Interviewer: What is the target?

Designer: An anticodon binding domain protein from Rhabditida nematodes, possibly just one domain of it. The site spans helix, strands and loops, mixing hydrophobic and charged side chains. All structures and outcomes here come from a structural model, so they are plausible but untested predictions.

Interviewer: The target is: MVDLRFNTTFQAKIIRIHESVNAYAREVKNKLYSEGFEVEFDEYCPDTLNKQIRRAMQAQFNFILVVGQKEMKNSTVNVRTRDNQGRREVHLDELIAIFRRLEAEYTKECDVLPF

The starting nanobody, numbered sequentially rather than by an antibody scheme, is: QVQLVESGGGLVQPGGSLRLSCAASGSIFSRNTHGWYRQAPGKQRELVAHIINPDLIVYADSVKGRFTISRDNAKNTVYLQMNSLKPEDTAVYYCNEYSFRRGGSSSGDYDAYDSWGQGTQVTVSS

In silico complex, binder last:
């Protein structure tokens, strides 16, 4: 049964570049969570940045959201796909709209697929 | 598959106006995010404006209040109205379309698709 608040169409992982932006990363997580998206942020992860990115790319996350000082100042995230071919800095409000569109597109595709 | 063709650039005096157009060929124009970027000589390409939908538009601070981005989904065209032009607006302006789509390199995953036009020159000079 689908939980509308936690639609599992895709999953995102937030990775902060440095602990100095933890509050911003938490804000991004809380905003995305409040919009019903499945998102993780491990504020206390001891791994290096590169290890976190590699692990996220190997896991089930469809999107990796990297945040640092630049993103905090701009109210953005650096959005990457799992294959690491797409990278784009996106305003948080834009990201929410993009994710909404992807959910709508996925639901429509599933509704028309033959069984 | 996606082709973006910019038009409307040219030479204009300071304080003048230009309207750039970008015609896109694609079947699902309204599913994509569109934007304008610019690159002045010796500088990095920078965002000018993004439009996700009519209610969510982002502008660079340097152009707020002077530039307006819009879309006509029926014509698959995105526009940039540039008013009160300044010499520092001189650049090559690029149309961009991007999206994330399921499929591609991995079944069930999302791929990023990023398309750019060839650019149109805008020169603001007296």
């Amino acid at each position: 049964m689908v939980d509308l608040r936690f639609n599992t169409t895709f999953q995102a992982k937030i990775i902060r570049i440095h602990e100095s932006v933890n509050a911003y990363a938490r804000e991004v997580k809380n905003k995305l969570y409040s919009e019903g998206f499945e998102v993780e942020f491990d504020e206390y992860c001891p791994d290096t940045l590169n290890k976190q990115i590699r692990r996220a790319m190997q896991a089930q996350f469809n999107f990796i959201l990297v945040v640092g000082q630049k993103e905090m100042k701009n109210s953005t995230v650096n959005v990457r796909t799992r294959d690491n071919q797409g990278r784009r800095e996106v305003h948080l409000d834009e990201l929410i709209a993009i994710f909404r569109r992807l959910e709508a597109e996925y639901t429509k595709e599933c509704d028309v697929l033959p069984f | 598959q996606v082709q973006l063709v910019e038009s409307g650039g040219g030479l204009v005096q300071p304080g003048g106006s230009l309207r750039l157009s970008c015609a896109a060929s694609g079947s699902i124009f309204s599913r994509n995010t569109h934007g304008w970027y610019r690159q002045a000589p010796g500088k990095q390409r920078e965002l000018v404006a993004h439009i996700i939908n009519p209610d969510l538009i982002v502008y660079a601070d340097s152009v707020k209040g002077r530039f307006t981005i819009s879309r006509d989904n029926a014509k698959n065209t995105v526009y940039l109205q540039m008013n009160s032009l300044k010499p520092e607006d001189t650049a090559v302006y690029y149309c961009n379309e991007y999206s994330f789509r399921r499929g591609g390199s991995s079944s069930g995953d999302y791929d990023a698709y990023d398309s750019w036009g060839q650019g149109t020159q805008v020169t603001v000079s007296s």

Round one swaps binder valine 58 to glutamine and aspartate 114 to tyrosine. Val58, in CDR2, rests on target His91; Asp114, in CDR3, forms a salt bridge with target Arg88. Is predicted affinity intact?

Designer: No, it drops steeply, and no reliable pose emerges. Losing the charge pair may contribute.

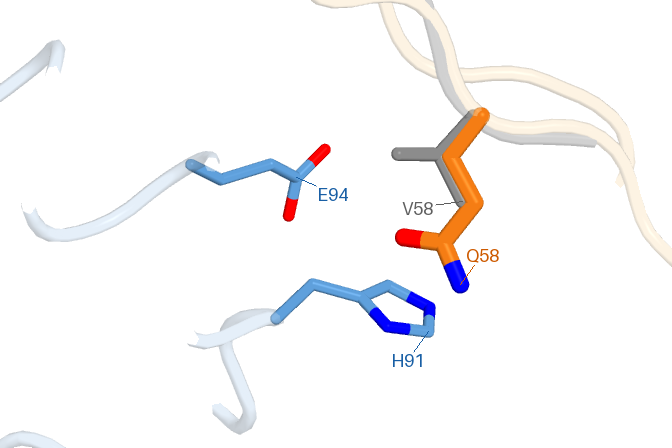
Valine 58 to glutamine on the earlier pose, by His91 and Glu94, with old side chains gray, new ones orange and target residues blue. Each close-up shows one of several predicted models, with close polar atoms joined by dashes; a bond that most other predictions lack is treated as absent in the text.

Interviewer: Next come asparagine 96 to lysine, aspartate 109 to glutamate and tyrosine 110 to tryptophan, all in CDR3. These respectively hydrogen-bond to target Arg88, pair with Arg82, and lie against Phe10, Asn62, Phe63 and Leu102. Is the prediction better, worse or the same?

Designer: Far worse, with the placement uncertain. Lysine could repel Arg88, and tryptophan may be too bulky.

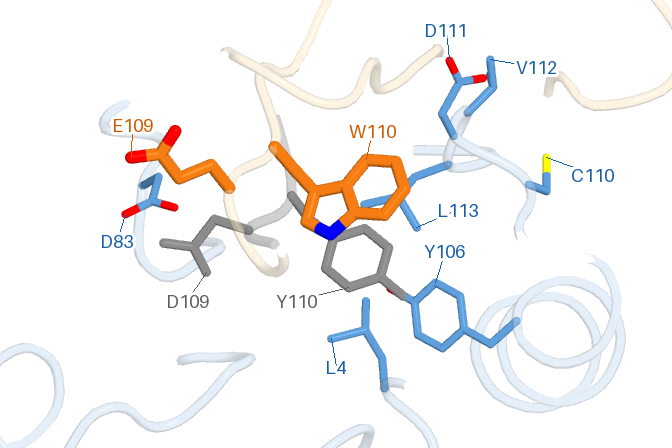
Tyrosine 110 to tryptophan and aspartate 109 to glutamate, with target residues including Leu4, Asp83 and Tyr106.

Interviewer: Assume asparagine 53 to phenylalanine, phenylalanine 100 to valine and tyrosine 110 to glutamate. Asn53 has no lasting partner; Phe100 nestles among target Phe63, Val79, Thr81, Ile98 and Leu102, beside Tyr110's patch. Is binding predicted to drop?

Designer: Yes, sharply, without a dependable pose. Removing both rings probably leaves that hydrophobic surface poorly covered.

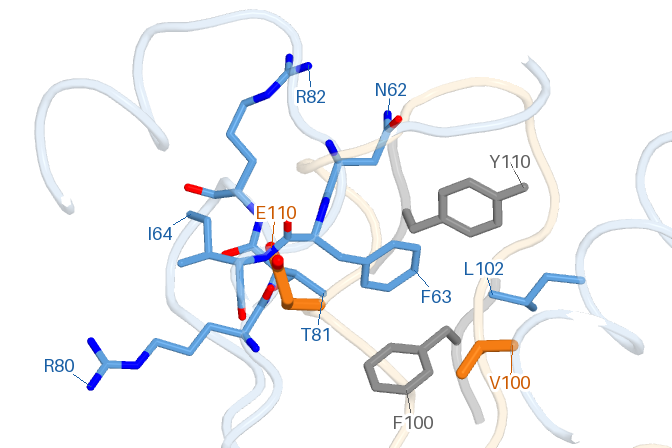
Phenylalanine 100 to valine and tyrosine 110 to glutamate on the earlier pose, near Phe63, Thr81 and Leu102.

Interviewer: Now arginine 31 to leucine, aspartate 111 to serine and aspartate 114 to valine. Arg31, in CDR1, has a backbone hydrogen bond with target Arg101, Asp111 sits near the like-charged Asp83, and Asp114 pairs with Arg88. Does predicted affinity hold?

Designer: No, it falls greatly, and the model cannot settle the complex. Any relief near Asp83 may be outweighed by the lost salt bridge.

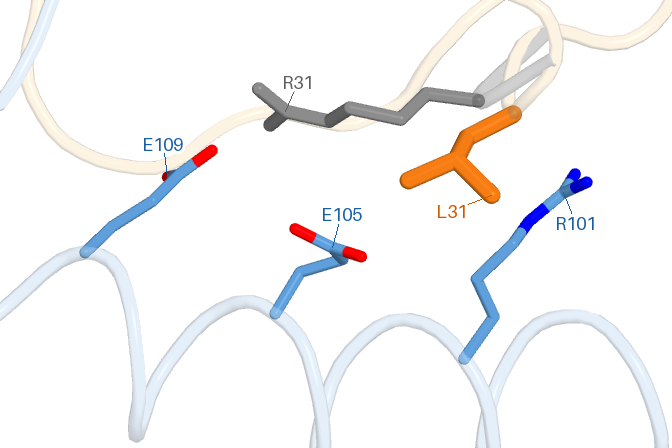
Arginine 31 to leucine, with target Arg101, Glu105 and Glu109.

Interviewer: How about phenylalanine 100 to tyrosine, in the hydrophobic patch, with alanine 112 to serine, which grazes target Thr81 and Gly86? Better, worse or the same?

Designer: Predicted better, making this the best design so far. Both keep their partners, so the contacts don't explain the gain. Each swap adds a hydroxyl, and neither can be credited alone.

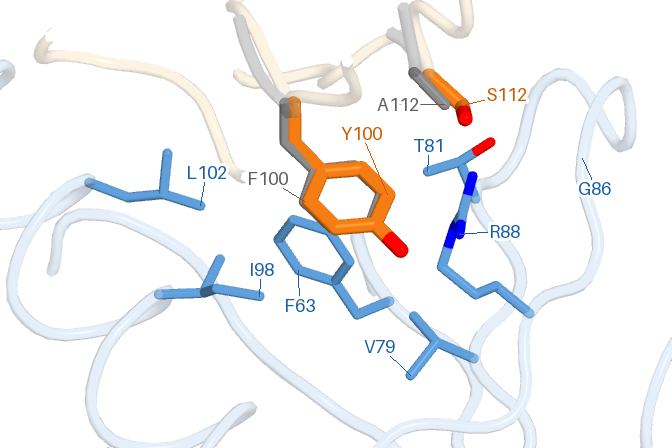
Phenylalanine 100 to tyrosine and alanine 112 to serine, near Phe63, Thr81, Gly86 and Ile98.

Interviewer: Building on that, assume serine 30 to asparagine, tyrosine 100 to lysine and serine 112 to proline. Ser30 brushes target Arg101, Tyr100 covers the hydrophobic patch, and Ser112 skims Thr81 and Gly86. Is binding expected to drop?

Designer: Yes, heavily, with no trustworthy pose. Burying lysine's charge is probably costly, and proline may distort the loop.

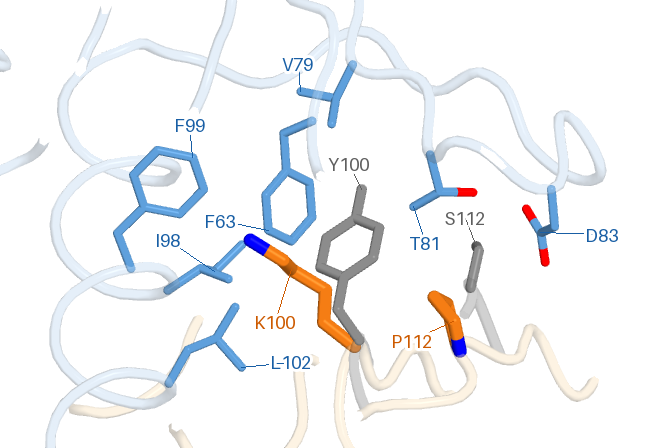
Tyrosine 100 to lysine and serine 112 to proline on the earlier pose, near Phe63, Thr81 and Ile98.

Interviewer: Take serine 30 to aspartate, near target Arg101, with tyrosine 98 to arginine and aspartate 109 to threonine. Tyr98 leans on target Arg88 and Ile98 and hydrogen-bonds to Glu94; Asp109 pairs with Arg82. Is modelled affinity preserved?

Designer: No, it plunges, and the pose is unresolved. The new arginine could repel Arg88, while threonine cannot form a salt bridge.

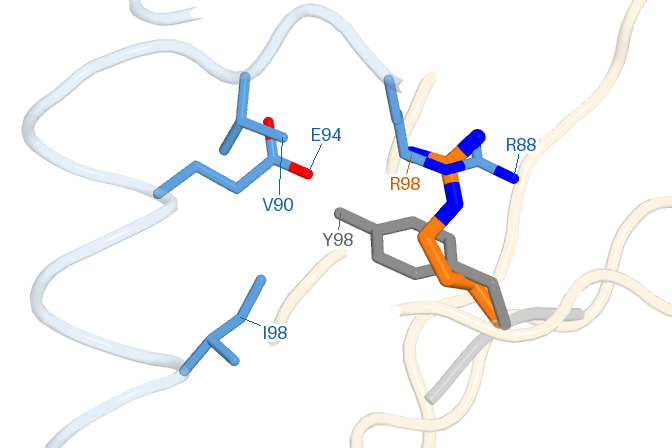
Tyrosine 98 to arginine on the earlier pose, with Arg88, Val90, Glu94 and Ile98.

Interviewer: Then isoleucine 52 to methionine, tyrosine 100 to glutamate and aspartate 109 to glycine. Ile52, in CDR2, touches target Glu94 and has a backbone hydrogen bond with Arg101; the others meet the hydrophobic patch and Arg82. How does the prediction compare?

Designer: Far worse, and the binder relocates. Met52 meets target Gln69 and Met72, and Gly109 has no steady partner. Glu100 touches Ile17 and Gly68 and hydrogen-bonds to Gln69's backbone, near the like-charged Glu71. The original patch probably disfavors a charge.

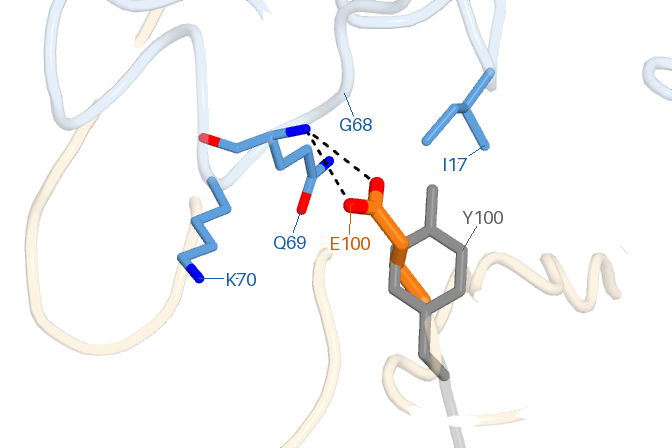
Tyrosine 100 to glutamate, with the old binder laid onto the new pose, by Ile17, Gly68 and Gln69.

Interviewer: Suppose asparagine 32 to tryptophan, threonine 33 to aspartate and arginine 102 to lysine. Asn32 and Thr33 lightly touch target Arg101, Thr33 also Glu94 and Ile98, and Arg102 lies against Tyr106. Does predicted binding drop?

Designer: Yes, greatly, leaving no credible pose. Tryptophan may crowd the interface, and aspartate could repel Glu94.

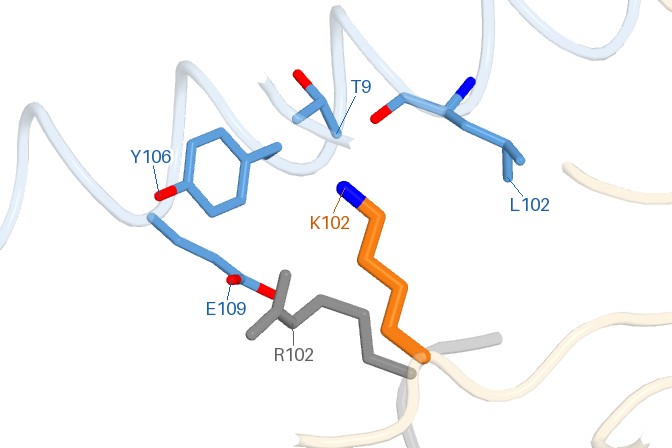
Arginine 102 to lysine on the earlier pose, near target Thr9, Leu102 and Tyr106.

Interviewer: Consider leucine 56 to phenylalanine and aspartate 111 to tyrosine. Leu56 rests on target Asp93; Asp111 neighbors Asp83. Is computed affinity intact?

Designer: No, it drops. Phe56 shifts to target Ala97, Tyr111 lies on Asp83, and binder Tyr110 also reaches Thr9. The like-charge pairing is gone, so the contacts offer no clear explanation.

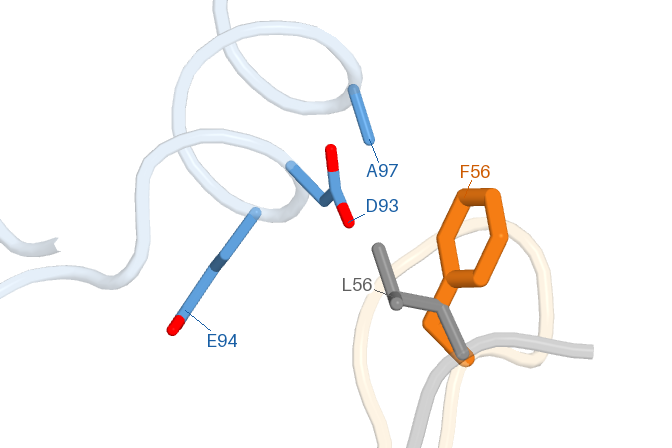
Leucine 56 to phenylalanine, with Asp93, Glu94 and Ala97.

Interviewer: What about isoleucine 52 to leucine, tyrosine 100 to serine and serine 112 to lysine? They sit at target Glu94 and Arg101, the hydrophobic patch, and Thr81 and Gly86, respectively. Better, worse or the same?

Designer: Predicted far worse, with no convincing placement. Serine is probably too small to replace the ring.

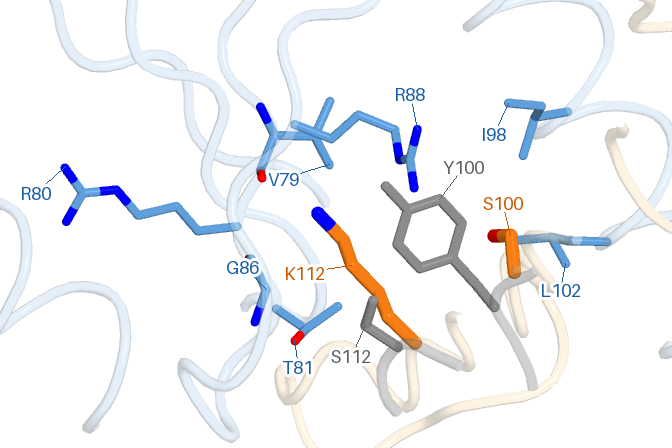
Tyrosine 100 to serine and serine 112 to lysine on the earlier pose, near Val79, Thr81 and Gly86.

Interviewer: Assume isoleucine 52 to valine, tyrosine 100 to phenylalanine and arginine 102 to lysine, at target Glu94 and Arg101, the hydrophobic patch, and Tyr106. Is binding predicted to drop?

Designer: Yes. Val52 keeps its contacts and binder Leu56 gains Glu94, but Phe100 misses target Leu102 and Lys102 only grazes Tyr106. Perhaps arginine's flat tip suits that ring better, though no swap is isolated.

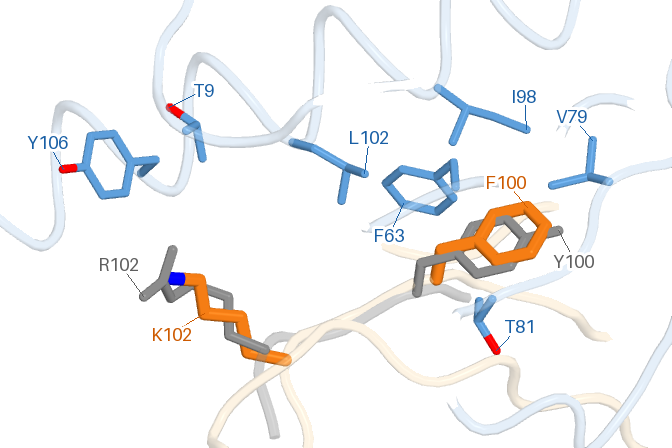
Tyrosine 100 to phenylalanine and arginine 102 to lysine, near target Phe63, Leu102 and Tyr106.

Interviewer: Now valine 58 to isoleucine, tyrosine 110 to phenylalanine and tyrosine 113 to serine. Here Val58 brushes target Glu94, Tyr110 covers Phe10, Asn62, Phe63 and Leu102, and Tyr113 has no regular partner. Does predicted affinity hold?

Designer: It actually increases, giving a new best design so far. Ile58 presses on His91 and Glu94, Phe110 keeps its neighbors, and Ser113 stays free. Binder Arg102 gains hydrogen bonds to target Thr9 and Leu102's backbone, although Tyr100 loses Leu102. Fuller packing and those bonds plausibly help.

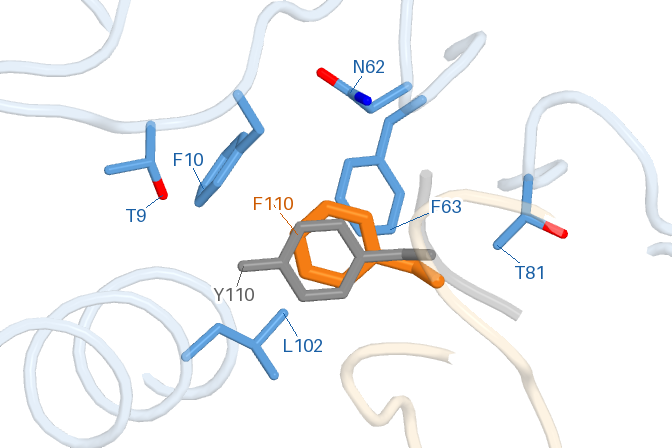
Tyrosine 110 to phenylalanine, near Thr9, Phe10, Asn62 and Phe63.

Interviewer: From there, phenylalanine 110 to tyrosine, at that same patch, and aspartate 114 to leucine, opposite target Arg88. Better, worse or the same?

Designer: Far worse in the model, with no firm pose. Tyr110 is tolerated in earlier designs, which points toward the lost salt bridge.

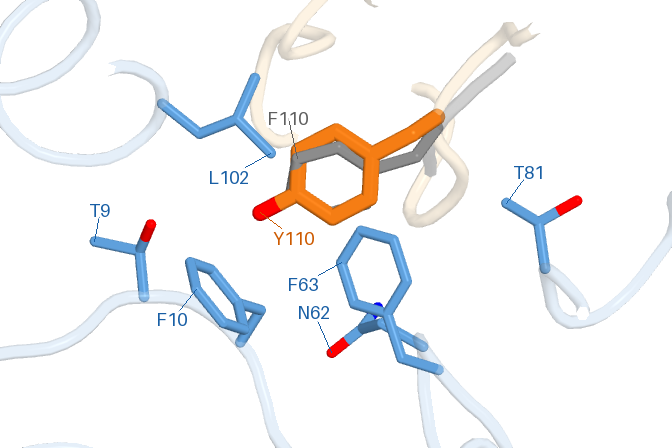
Phenylalanine 110 to tyrosine on the earlier pose, near Phe10, Phe63 and Leu102.

Interviewer: Assume phenylalanine 110 to tyrosine with aspartate 114 to glutamate instead, facing the same partners. Is binding expected to drop?

Designer: Yes, but less than with leucine, suggesting the charge matters. Tyr110 keeps its contacts and Glu114 pairs with Arg88, but binder Arg102 loses both new hydrogen bonds. Either swap could be responsible.

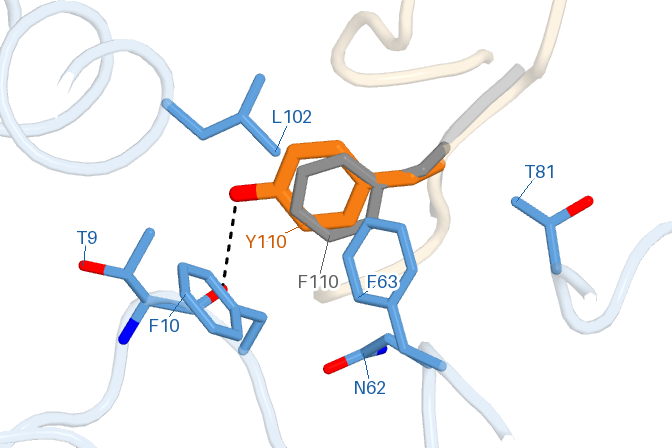
Phenylalanine 110 to tyrosine, with Thr9, Phe10, Asn62 and Phe63.

Interviewer: Which design is best overall?

Designer: Round thirteen's, predicted to bind far better than the start, with a confidently modelled interface. It carries forward Ile58, Tyr100, Phe110, Ser112 and Ser113: QVQLVESGGGLVQPGGSLRLSCAASGSIFSRNTHGWYRQAPGKQRELVAHIINPDLIIYADSVKGRFTISRDNAKNTVYLQMNSLKPEDTAVYYCNEYSYRRGGSSSGDFDSSDSWGQGTQVTVSS

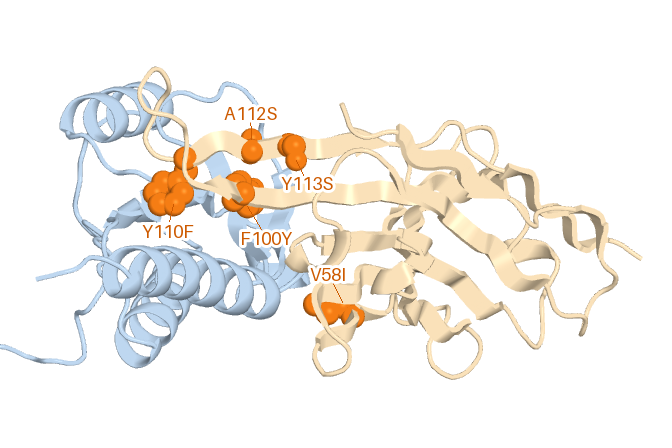
The final complex, target pale blue and binder pale orange, with side chains changed from the start as orange spheres.

Interviewer: What does this target want from a binder?

Designer: The predictions favor aromatic rings at binder positions 100 and 110, ideally tyrosine and phenylalanine, over the hydrophobic surface around target Phe63. Around them, they favor Asp114 and Asp109 pairing with target Arg88 and Arg82, Tyr98 spanning Arg88 and Glu94, and Arg102 reaching Thr9, Glu103 and Tyr106. In CDR2, aliphatic side chains at 52, 56 and 58 suit the stretch from target His91 to Glu94.

They disfavor small or charged residues replacing the rings, positive charges facing Arg88, and losing the acid at 114. Since every round combines swaps, these single-position preferences remain inferences.